Designing a nanobody against a bacterial DUF4256 protein

The nanobody covers a helical face of a bacterial DUF4256 domain-containing protein, together with the strands beside it. The helix mixes charged and hydrophobic side chains. All structures and outcomes here are computed: each verdict comes from a predicted model of the complex, with no laboratory measurement behind it.

Target: MEITGGEPDVVGHDKEKGEYIFYDRSAESPKGRRSVCYDREGLESRKKHKPENDAIDMATAMGIELLTEEQYRALQKLENFDMKTSSWVQTPSDIRELGGALFCDCRFGHVFVYHNGAESYYAARGFRGSLRV

Starting nanobody: QVQLQESGGGLVQAGGSLRLSCAASGSISNIQIMGWYRQAPGKQRELVAAITNDGSAIYANSVKGRFTISRDNAANTVYLQMNSLKPEDTAVYYCNVDRRSGDSENQEYWGQGTQVTVSS

Predicted structure:
């Protein structure tokens, strides 16, 4: 769980399904989980300056799922994070089929949802996930 | 507009239980997150618990293991089961709802609050 320097913690429980939900509560995504495209297709669509990996493949290898926008907003109610970094979130299929992907951050005390091409990446953009056990 | 009506507060002995309910009415389409905050006299309002449409729940550390949030999406109602109550849980409890109002924006709505008093 901590290969990329994340800080998981149990913050949720689905009592009816008997599952605990571990969320990444790190204040900022670590360097090992930033500078990534959204997914493999986005990464492979680039002709130059490809990063080494993408958020979806990394999350899968870590055994986690990206947060949904709803989960992201709910987690921000507990305490603010991503005040310097940003995080890819699960992108609805209709947006992704048109080439886009969504990411979130917290600026000025507000949660923002943004879009960019799934092939895009920036040094401050990473991802966050949840693990159900 | 979303109107929120809390119920279930009251006076209870330490170690006891209460169940809060909050029903949403009005423009209730696209409610994403329902939850509970609390505010004790002289303190800041703080999140107690929140739950997404798909049932993902989040709790403050101070209530983990003692409180359970749930929601009935058909009734647009959120519940807070409060067990093993402590005097420190004494506060006005507020229902809070996030409703999607546009592509990327949510609007927050608040109930009037219900008093929970835990005697020692």
């Amino acid at each position: 769980m901590e290969i990329t320097g994340g800080e998981p913690d149990v913050v949720g429980h689905d009592k009816e399904k008997g599952e605990y939900i571990f969320y990444d509560r790190s204040a900022e995504s670590p360097k090992g989980r930033r500078s990534v495209c959204y997914d493999r297709e986005g990464l492979e669509s680039r002709k130059k300056h490809k990063p080494e990996n993408d958020a979806i493949d990394m999350a899968t290898a870590m055994g986690i799922e990206l947060l949904t926008e709803e989960q992201y907003r709910a987690l921000q109610k507990l305490e603010n994070f991503d005040m310097k970094t940003s995080s890819w979130v699960q992108t609805p299929s209709d947006i992704r089929e048109l080439g886009g992907a969504l990411f979130c951050d917290c600026r000025f005390g507000h949660v923002f949802v943004y879009h960019n091409g799934a092939e895009s990446y920036y040094a401050a953009r990473g991802f966050r996930g949840s693990l159900r056990v | 507009q979303v109107q929120l009506q809390e119920s279930g507060g009251g006076l209870v002995q330490a170690g006891g239980s209460l169940r809060l309910s909050c029903a949403a009415s009005g423009s209730i389409s696209n409610i994403q997150i329902m939850g509970w905050y609390r505010q004790a006299p002289g303190k800041q309002r703080e999140l107690v618990a929140a739950i997404t449409n798909d049932g993902s729940a989040i709790y403050a550390n101070s209530v983990k293991g003692r409180f359970t949030i749930s929601r009935d999406n058909a009734a647009n109602t959120v519940y807070l089961q409060m067990n093993s109550l402590k005097p420190e849980d004494t506060a006005v409890y507020y229902c809070n709802v996030d409703r999607r109002s546009g592509d990327s924006e949510n609007q927050e709505y608040w109930g009037q609050g219900t008093q929970v008093t835990v005697s020692s």

Residues are numbered sequentially along each chain, not by an antibody scheme. Every replacement is in the nanobody, whose variable loops are CDR1, CDR2 and CDR3. Each trial is compared with the reference, the best design so far, which is initially the starting nanobody.

Trial 1. What does p.Ile58Leu + p.Arg100Leu do? Result: Predicted affinity falls sharply, and the reference stays. Ile58 in CDR2 rests against target Ala74, Leu75 and Leu78, while Arg100 in CDR3 forms a salt bridge with target Glu69. The variant cannot be placed reliably, so its contacts are unknown. Leucine keeps position 58 hydrophobic but cannot supply the charge at 100, a plausible cost.

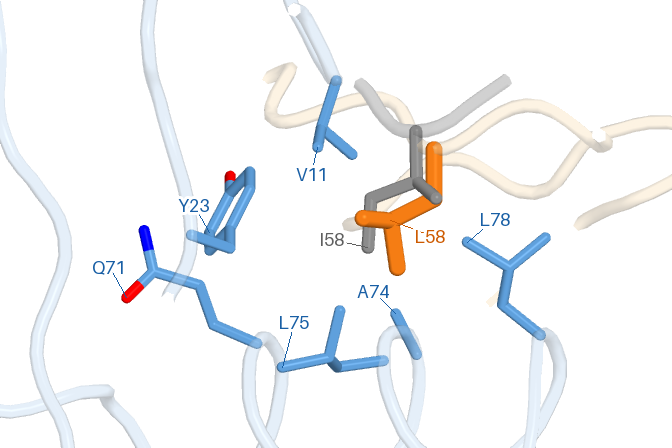
Close-up of p.Ile58Leu near target Ala74, Leu75 and Leu78, with the old side chain gray, the new one orange and target residues blue. Dashes in these pictures mark polar contacts in a single prediction; the discussion ignores those that don't recur across predictions.

Trial 2. How does p.Ile58Met + p.Arg100Thr fare at the same positions? Result: It ranks far worse and is discarded. No dependable pose emerges. Methionine is hydrophobic but more flexible than isoleucine, and threonine again removes the charge facing target Glu69. Either could be responsible.

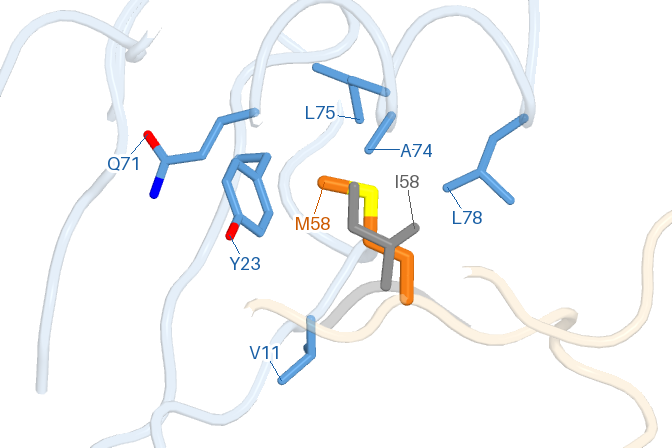
Close-up of p.Ile58Met near target Ala74, Leu75 and Leu78.

Trial 3. What follows from p.Ser56Asp + p.Tyr59Leu + p.Ser104Asp? Result: The set is predicted to impair binding severely and is dropped. In CDR2, Ser56 hydrogen-bonds to target Gln71 and Arg132, and Tyr59 pairs backbones with target Val11. Ser104 in CDR3 only grazes target Arg73. Both aspartates might seem suited to the nearby arginines, but the model finds no convincing arrangement, leaving the cause open.

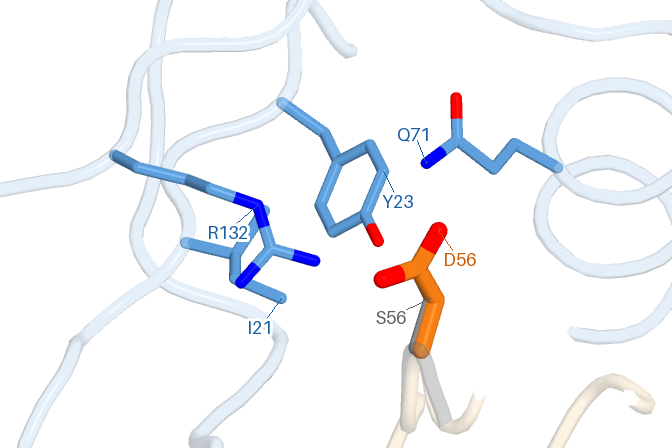
The p.Ser56Asp replacement, laid onto the reference pose, near target Gln71 and Arg132.

Trial 4. What is the effect of p.Ser56Arg + p.Ala57Arg + p.Asn106Leu? Result: It is predicted to be highly damaging, so the reference stands. Ala57 in CDR2 lightly touches the target strand from Val11 to His13, and Asn106 in CDR3 lies against target Arg73. The variant's position is unresolved. Long arginines may crowd a region that held small residues, and Arg56 would bring like charge toward target Arg132.

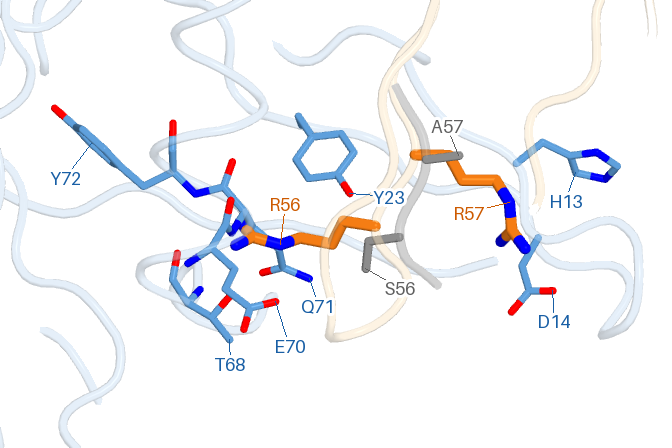
The p.Ser56Arg + p.Ala57Arg replacements, laid onto the reference pose, near target His13, Asp14, Tyr23 and Gln71.

Trial 5. How does p.Asp54Tyr + p.Asp98Tyr compare? Result: Predicted affinity drops steeply, and neither replacement is kept. Asp54 in CDR2 skims target Glu70 and Gln71, whereas Asp98 in CDR3 makes a salt bridge with target Lys77. Without a trustworthy pose, the loss of that charge pair and the added bulk are both only suspects.

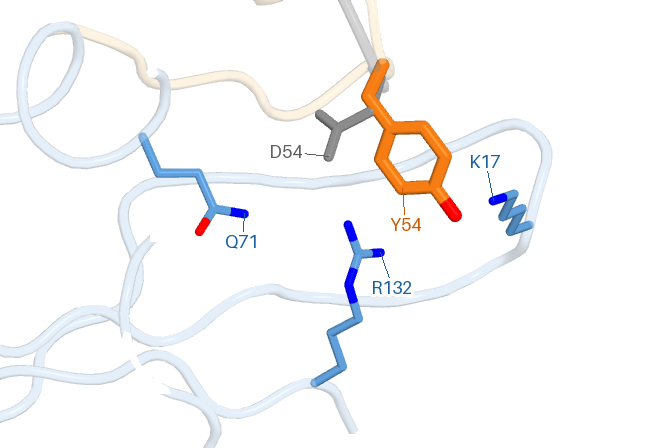
The p.Asp54Tyr replacement, laid onto the reference pose, near target Lys17, Gln71 and Arg132.

Trial 6. What happens with p.Gln32Lys + p.Asn96Val + p.Asn106Glu? Result: The variant ranks much worse and is set aside. Gln32 in CDR1 contacts target Glu70, Asn96 in CDR3 hydrogen-bonds to target Lys77, and Asn106 meets target Arg73. The new charges look complementary, yet no reliable complex is predicted. Valine's inability to make the side-chain hydrogen bond is one possible reason.

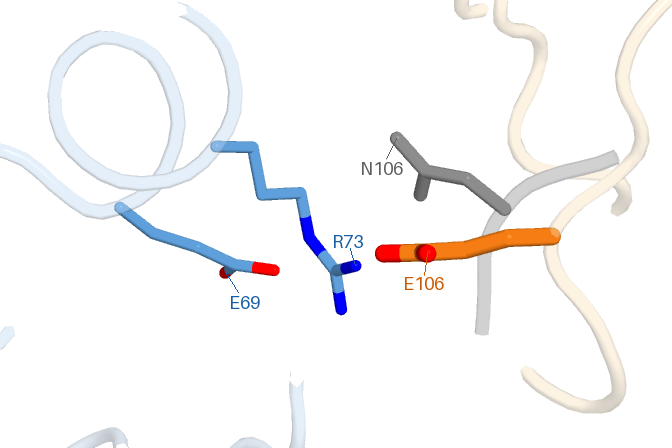
The p.Asn106Glu replacement, laid onto the reference pose, near target Glu69 and Arg73.

Trial 7. What does p.Asn53Ser do in CDR2? Result: It is predicted to improve binding and becomes the reference. Asn53 hydrogen-bonds to target Glu70 through its backbone. Ser53 keeps that bond and adds one from its side chain. The short hydroxyl group appears well placed to donate to the carboxylate, and this lone replacement earns the credit.

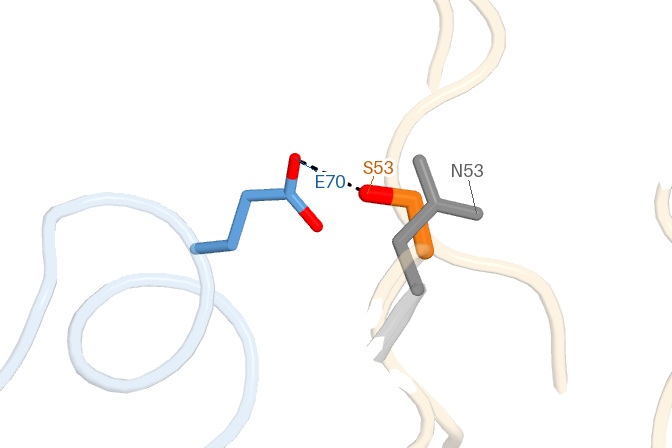
Close-up of p.Asn53Ser beside target Glu70.

Trial 8. What comes of p.Ile33Glu + p.Tyr59Lys? Result: The pair is predicted to weaken binding greatly and is not retained. Ile33 in CDR1 sits against target Arg73, Ala74 and Lys77, and Tyr59 pairs backbones with target Val11. The variant has no well-defined pose. Despite the positive charges nearby, position 33 may need a hydrophobic group to cover the alanine and the carbon stems of its neighbours.

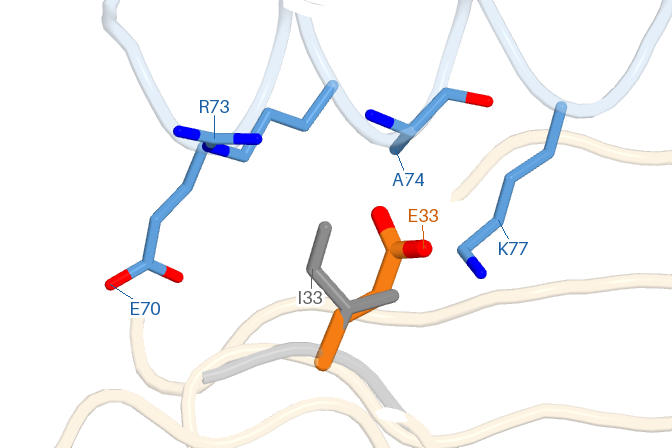
The p.Ile33Glu replacement, laid onto the reference pose, near target Glu70, Arg73, Ala74 and Lys77.

Trial 9. How does p.Thr52Leu + p.Ala57Thr fare in CDR2? Result: Predicted affinity rises, and both replacements enter the reference. Thr52 contacts target Glu70 and Gln71, and the longer Leu52 also reaches target Ala74. Where Ala57 makes only glancing contact, Thr57 hydrogen-bonds to the backbone of target His13 through both its backbone and its hydroxyl. Framework Tyr37 now meets target Lys77, and Ser56 trades its hydrogen bond to target Gln71 for contact with target Asp14. Fuller helix packing and firmer strand pairing could each contribute.

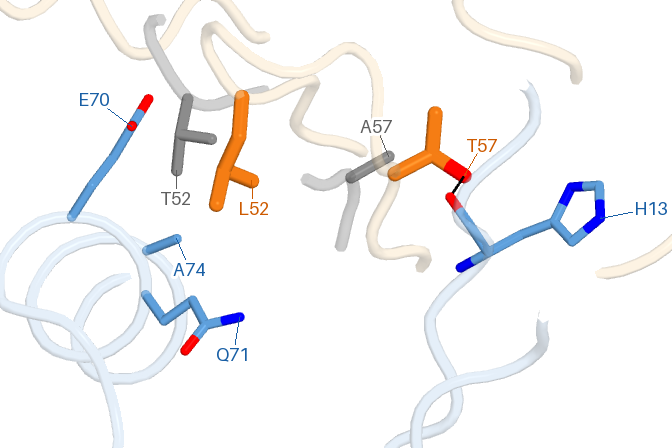
Close-up of p.Thr52Leu + p.Ala57Thr with target His13, Glu70, Gln71 and Ala74.

Trial 10. What is the effect of p.Leu52Ile + p.Tyr59Asn + p.Asp98Ser? Result: It ranks far worse, leaving the reference unchanged. Ile52 loses contact with target Ala74, and Ser98 offers target Lys77 a hydrogen bond in place of a salt bridge. Ile33 also leaves target Glu70, and Tyr37 leaves target Lys77. Asn59 restores the backbone pairing with target Val11, which has faded in the reference, and Ile58 regains target Leu75, but these gains apparently do not compensate.

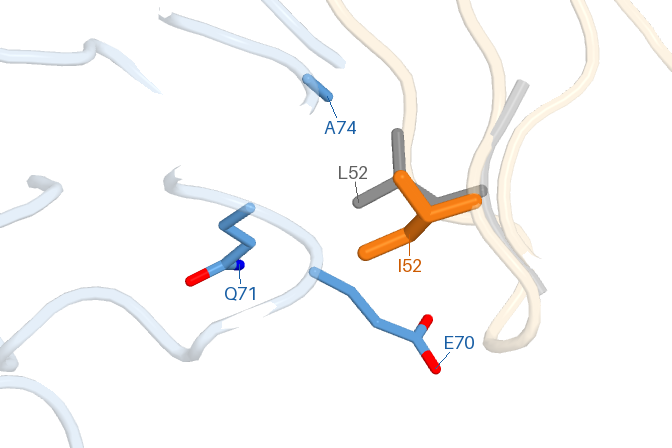
Close-up of p.Leu52Ile with target Glu70, Gln71 and Ala74.

Trial 11. What follows from p.Gln32Arg + p.Gly102Pro + p.Ser104Arg? Result: The set is predicted to be advantageous and is carried forward. Arg32 lies against target Glu70, which Gln32 now only brushes. In CDR3, position 102 has no stable target contact before or after, and Arg104 just reaches target Ile95. Asp54 gains a salt bridge with target Arg132, and Arg100 no longer sits close to the like charge of target Arg73. Better charge matching or a proline-stiffened loop may help, but no replacement is isolated.

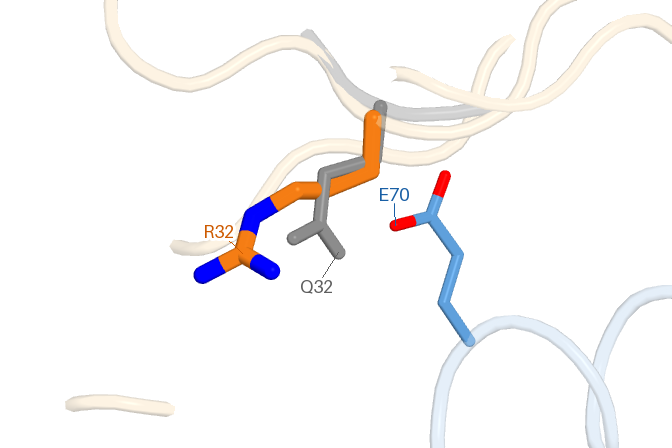
Close-up of p.Gln32Arg beside target Glu70.

Trial 12. How does p.Arg32Pro + p.Ile58Val compare? Result: Predicted affinity falls heavily, and the reference stays. Pro32 still touches target Glu70, while position 58 shifts from target Tyr23 and Ala74 to target Leu78. Ser53 loses its hydrogen bonds to target Glu70, and Leu52 loses target Ala74. Arg100 gains a salt bridge with target Glu70 but approaches target Arg73 again. Proline's rigid backbone may disturb the neighbouring loops, although valine could share the blame.

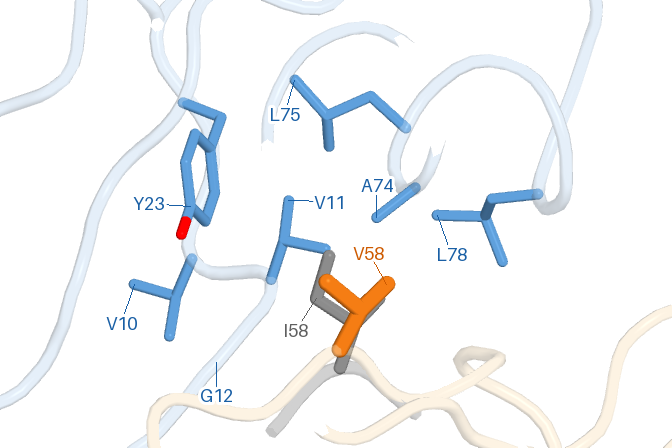
Close-up of p.Ile58Val near target Val11, Tyr23, Ala74 and Leu78.

Trial 13. What does p.Ser53Gly + p.Ile58Tyr + p.Tyr59Thr do to CDR2? Result: It is predicted to impair binding markedly and is discarded. The model cannot settle on a pose. Glycine removes the hydroxyl that bonds to target Glu70, and tyrosine may be too large for the space beside target Tyr23 and Ala74. Tyr59 has little target contact to lose by this stage.

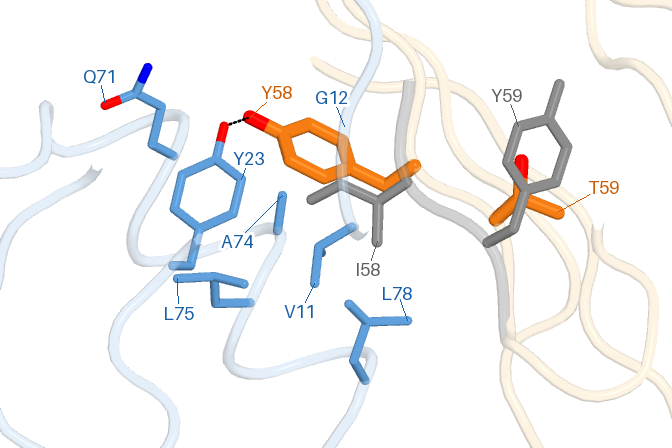
Close-up of p.Ile58Tyr + p.Tyr59Thr near target Val11, Tyr23, Ala74 and Leu78.

Trial 14. What happens with p.Ile33Glu + p.Leu52Arg? Result: The pair is predicted to be severely damaging, so the reference holds. Ile33 and Leu52 both cover target Glu70 and Ala74. No credible complex is found for the variant. Charged groups are probably costly here because burying them against alanine strips away water without supplying a partner.

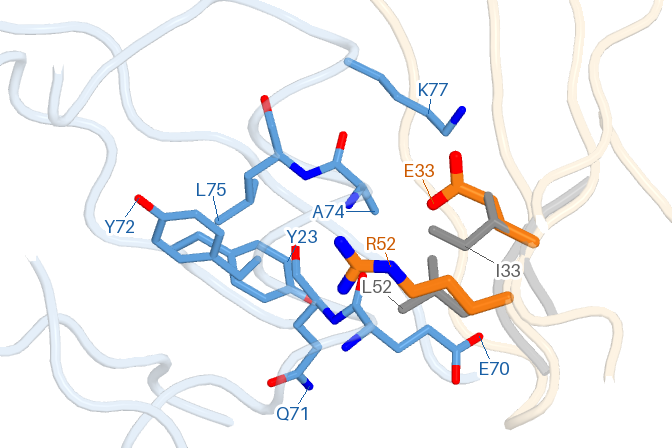
The p.Ile33Glu + p.Leu52Arg replacements, laid onto the reference pose, near target Glu70, Gln71, Ala74 and Lys77.

Trial 15. What comes of p.Ile33Val + p.Leu52Gln + p.Tyr59Glu? Result: It ranks much worse and is dropped. Its placement is uncertain. Valine shortens one side chain covering target Ala74 and glutamine makes another polar, which may erode the same hydrophobic contact. Glu59, at a position only skimming target Val11 and Leu78, cannot be judged separately.

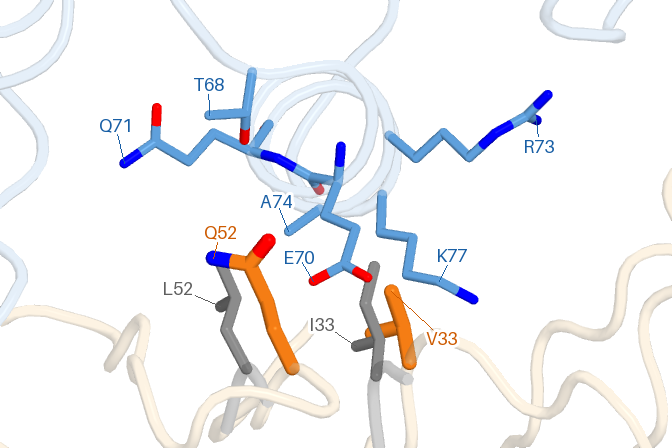
Close-up of p.Leu52Gln + p.Ile33Val near target Glu70, Gln71, Arg73, Ala74 and Lys77.

Trial 16. How does p.Ile58Val + p.Arg100Lys fare? Result: The pair is predicted to be tolerated, ranking about level, and the reference is kept. Val58 contacts target Val11 and Leu78 instead of target Tyr23 and Ala74. Lys100 preserves the salt bridge with target Glu69, though it lies near target Arg73. This suggests that positive charge is what matters at 100, and it points to proline as the likelier problem in trial 12.

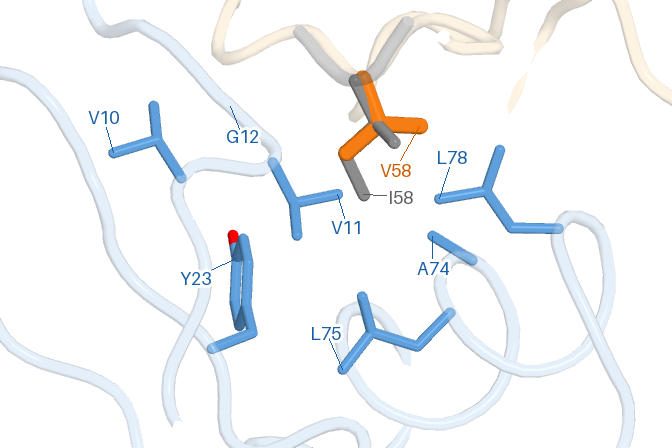
Close-up of p.Ile58Val with target Val11, Tyr23, Ala74 and Leu78.

Trial 17. What does the reversion p.Leu52Thr do? Result: It is predicted to weaken binding, so Leu52 stays. Thr52 keeps target Glu70 and Gln71 but loses target Ala74. Tyr37 leaves target Lys77, and Asp54 loses both its salt bridge with target Arg132 and its unfavorable approach to target Asp14. New polar links form from Arg32, Ser56 and Thr57 to target Glu69, Gln71 and Tyr23 respectively, yet do not make up the difference. This isolates a predicted benefit of leucine, probably from its hydrophobic reach.

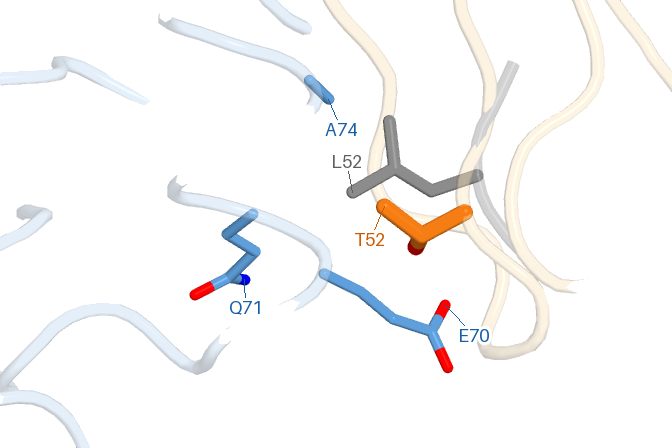
Close-up of p.Leu52Thr with target Glu70, Gln71 and Ala74.

Trial 18. What is the effect of p.Gly55Ser + p.Asp98Gln? Result: Predicted affinity falls sharply, and neither replacement is kept. Gly55 in CDR2 grazes target His13, and Asp98 pairs with target Lys77. The variant yields no reliable pose. Glutamine removes the negative charge, as tyrosine and serine did earlier, though replacing glycine could also strain the CDR2 turn.

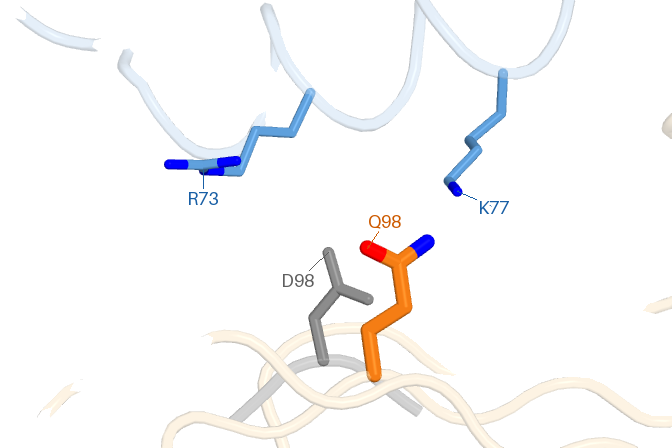
The p.Asp98Gln replacement, laid onto the reference pose, near target Arg73 and Lys77.

The best design is the reference from trial 11, carrying p.Gln32Arg + p.Thr52Leu + p.Asn53Ser + p.Ala57Thr + p.Gly102Pro + p.Ser104Arg. It ranks far better than the start and has a confidently predicted interface.

Final nanobody: QVQLQESGGGLVQAGGSLRLSCAASGSISNIRIMGWYRQAPGKQRELVAAILSDGSTIYANSVKGRFTISRDNAANTVYLQMNSLKPEDTAVYYCNVDRRSPDRENQEYWGQGTQVTVSS

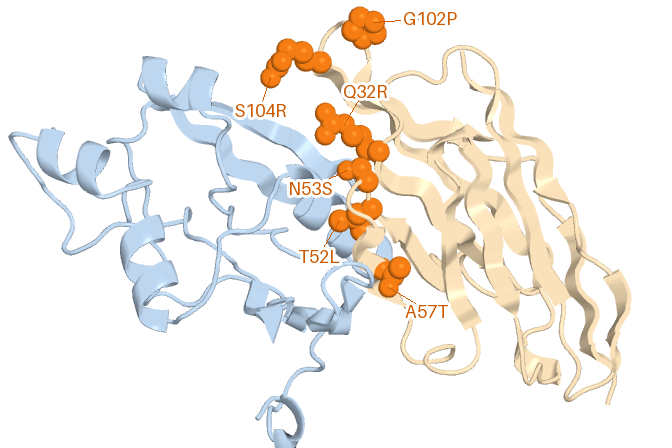
The whole final complex, with the target pale blue, the nanobody pale orange and side chains that differ from the start as orange spheres.

For this target, the predictions favor hydrophobic cover over its Ala74, surrounded by matched polar partners. Nanobody Ile33, Leu52 and Ile58 provide that cover, with valine tolerated at 58 in one combination. The best-isolated preferences are leucine at 52 and serine at 53, whose hydroxyl bonds to target Glu70. Thr57, bonding to the backbone of target His13, and Arg32, against target Glu70, belong to favorable sets but are not tested alone.

The predictions also favor keeping Asn96, Asp98 and Glu108 around target Lys77, with framework Tyr37 and Leu47 alongside, and arginine or lysine at 100 facing target Glu69. They argue against neutralizing 98 or 100, putting charged or polar groups at 33 or 52, placing proline at 32, or adding bulk at 56 to 58. Most of these cautions rest on combined replacements, so they are less certain than the preferences at 52 and 53.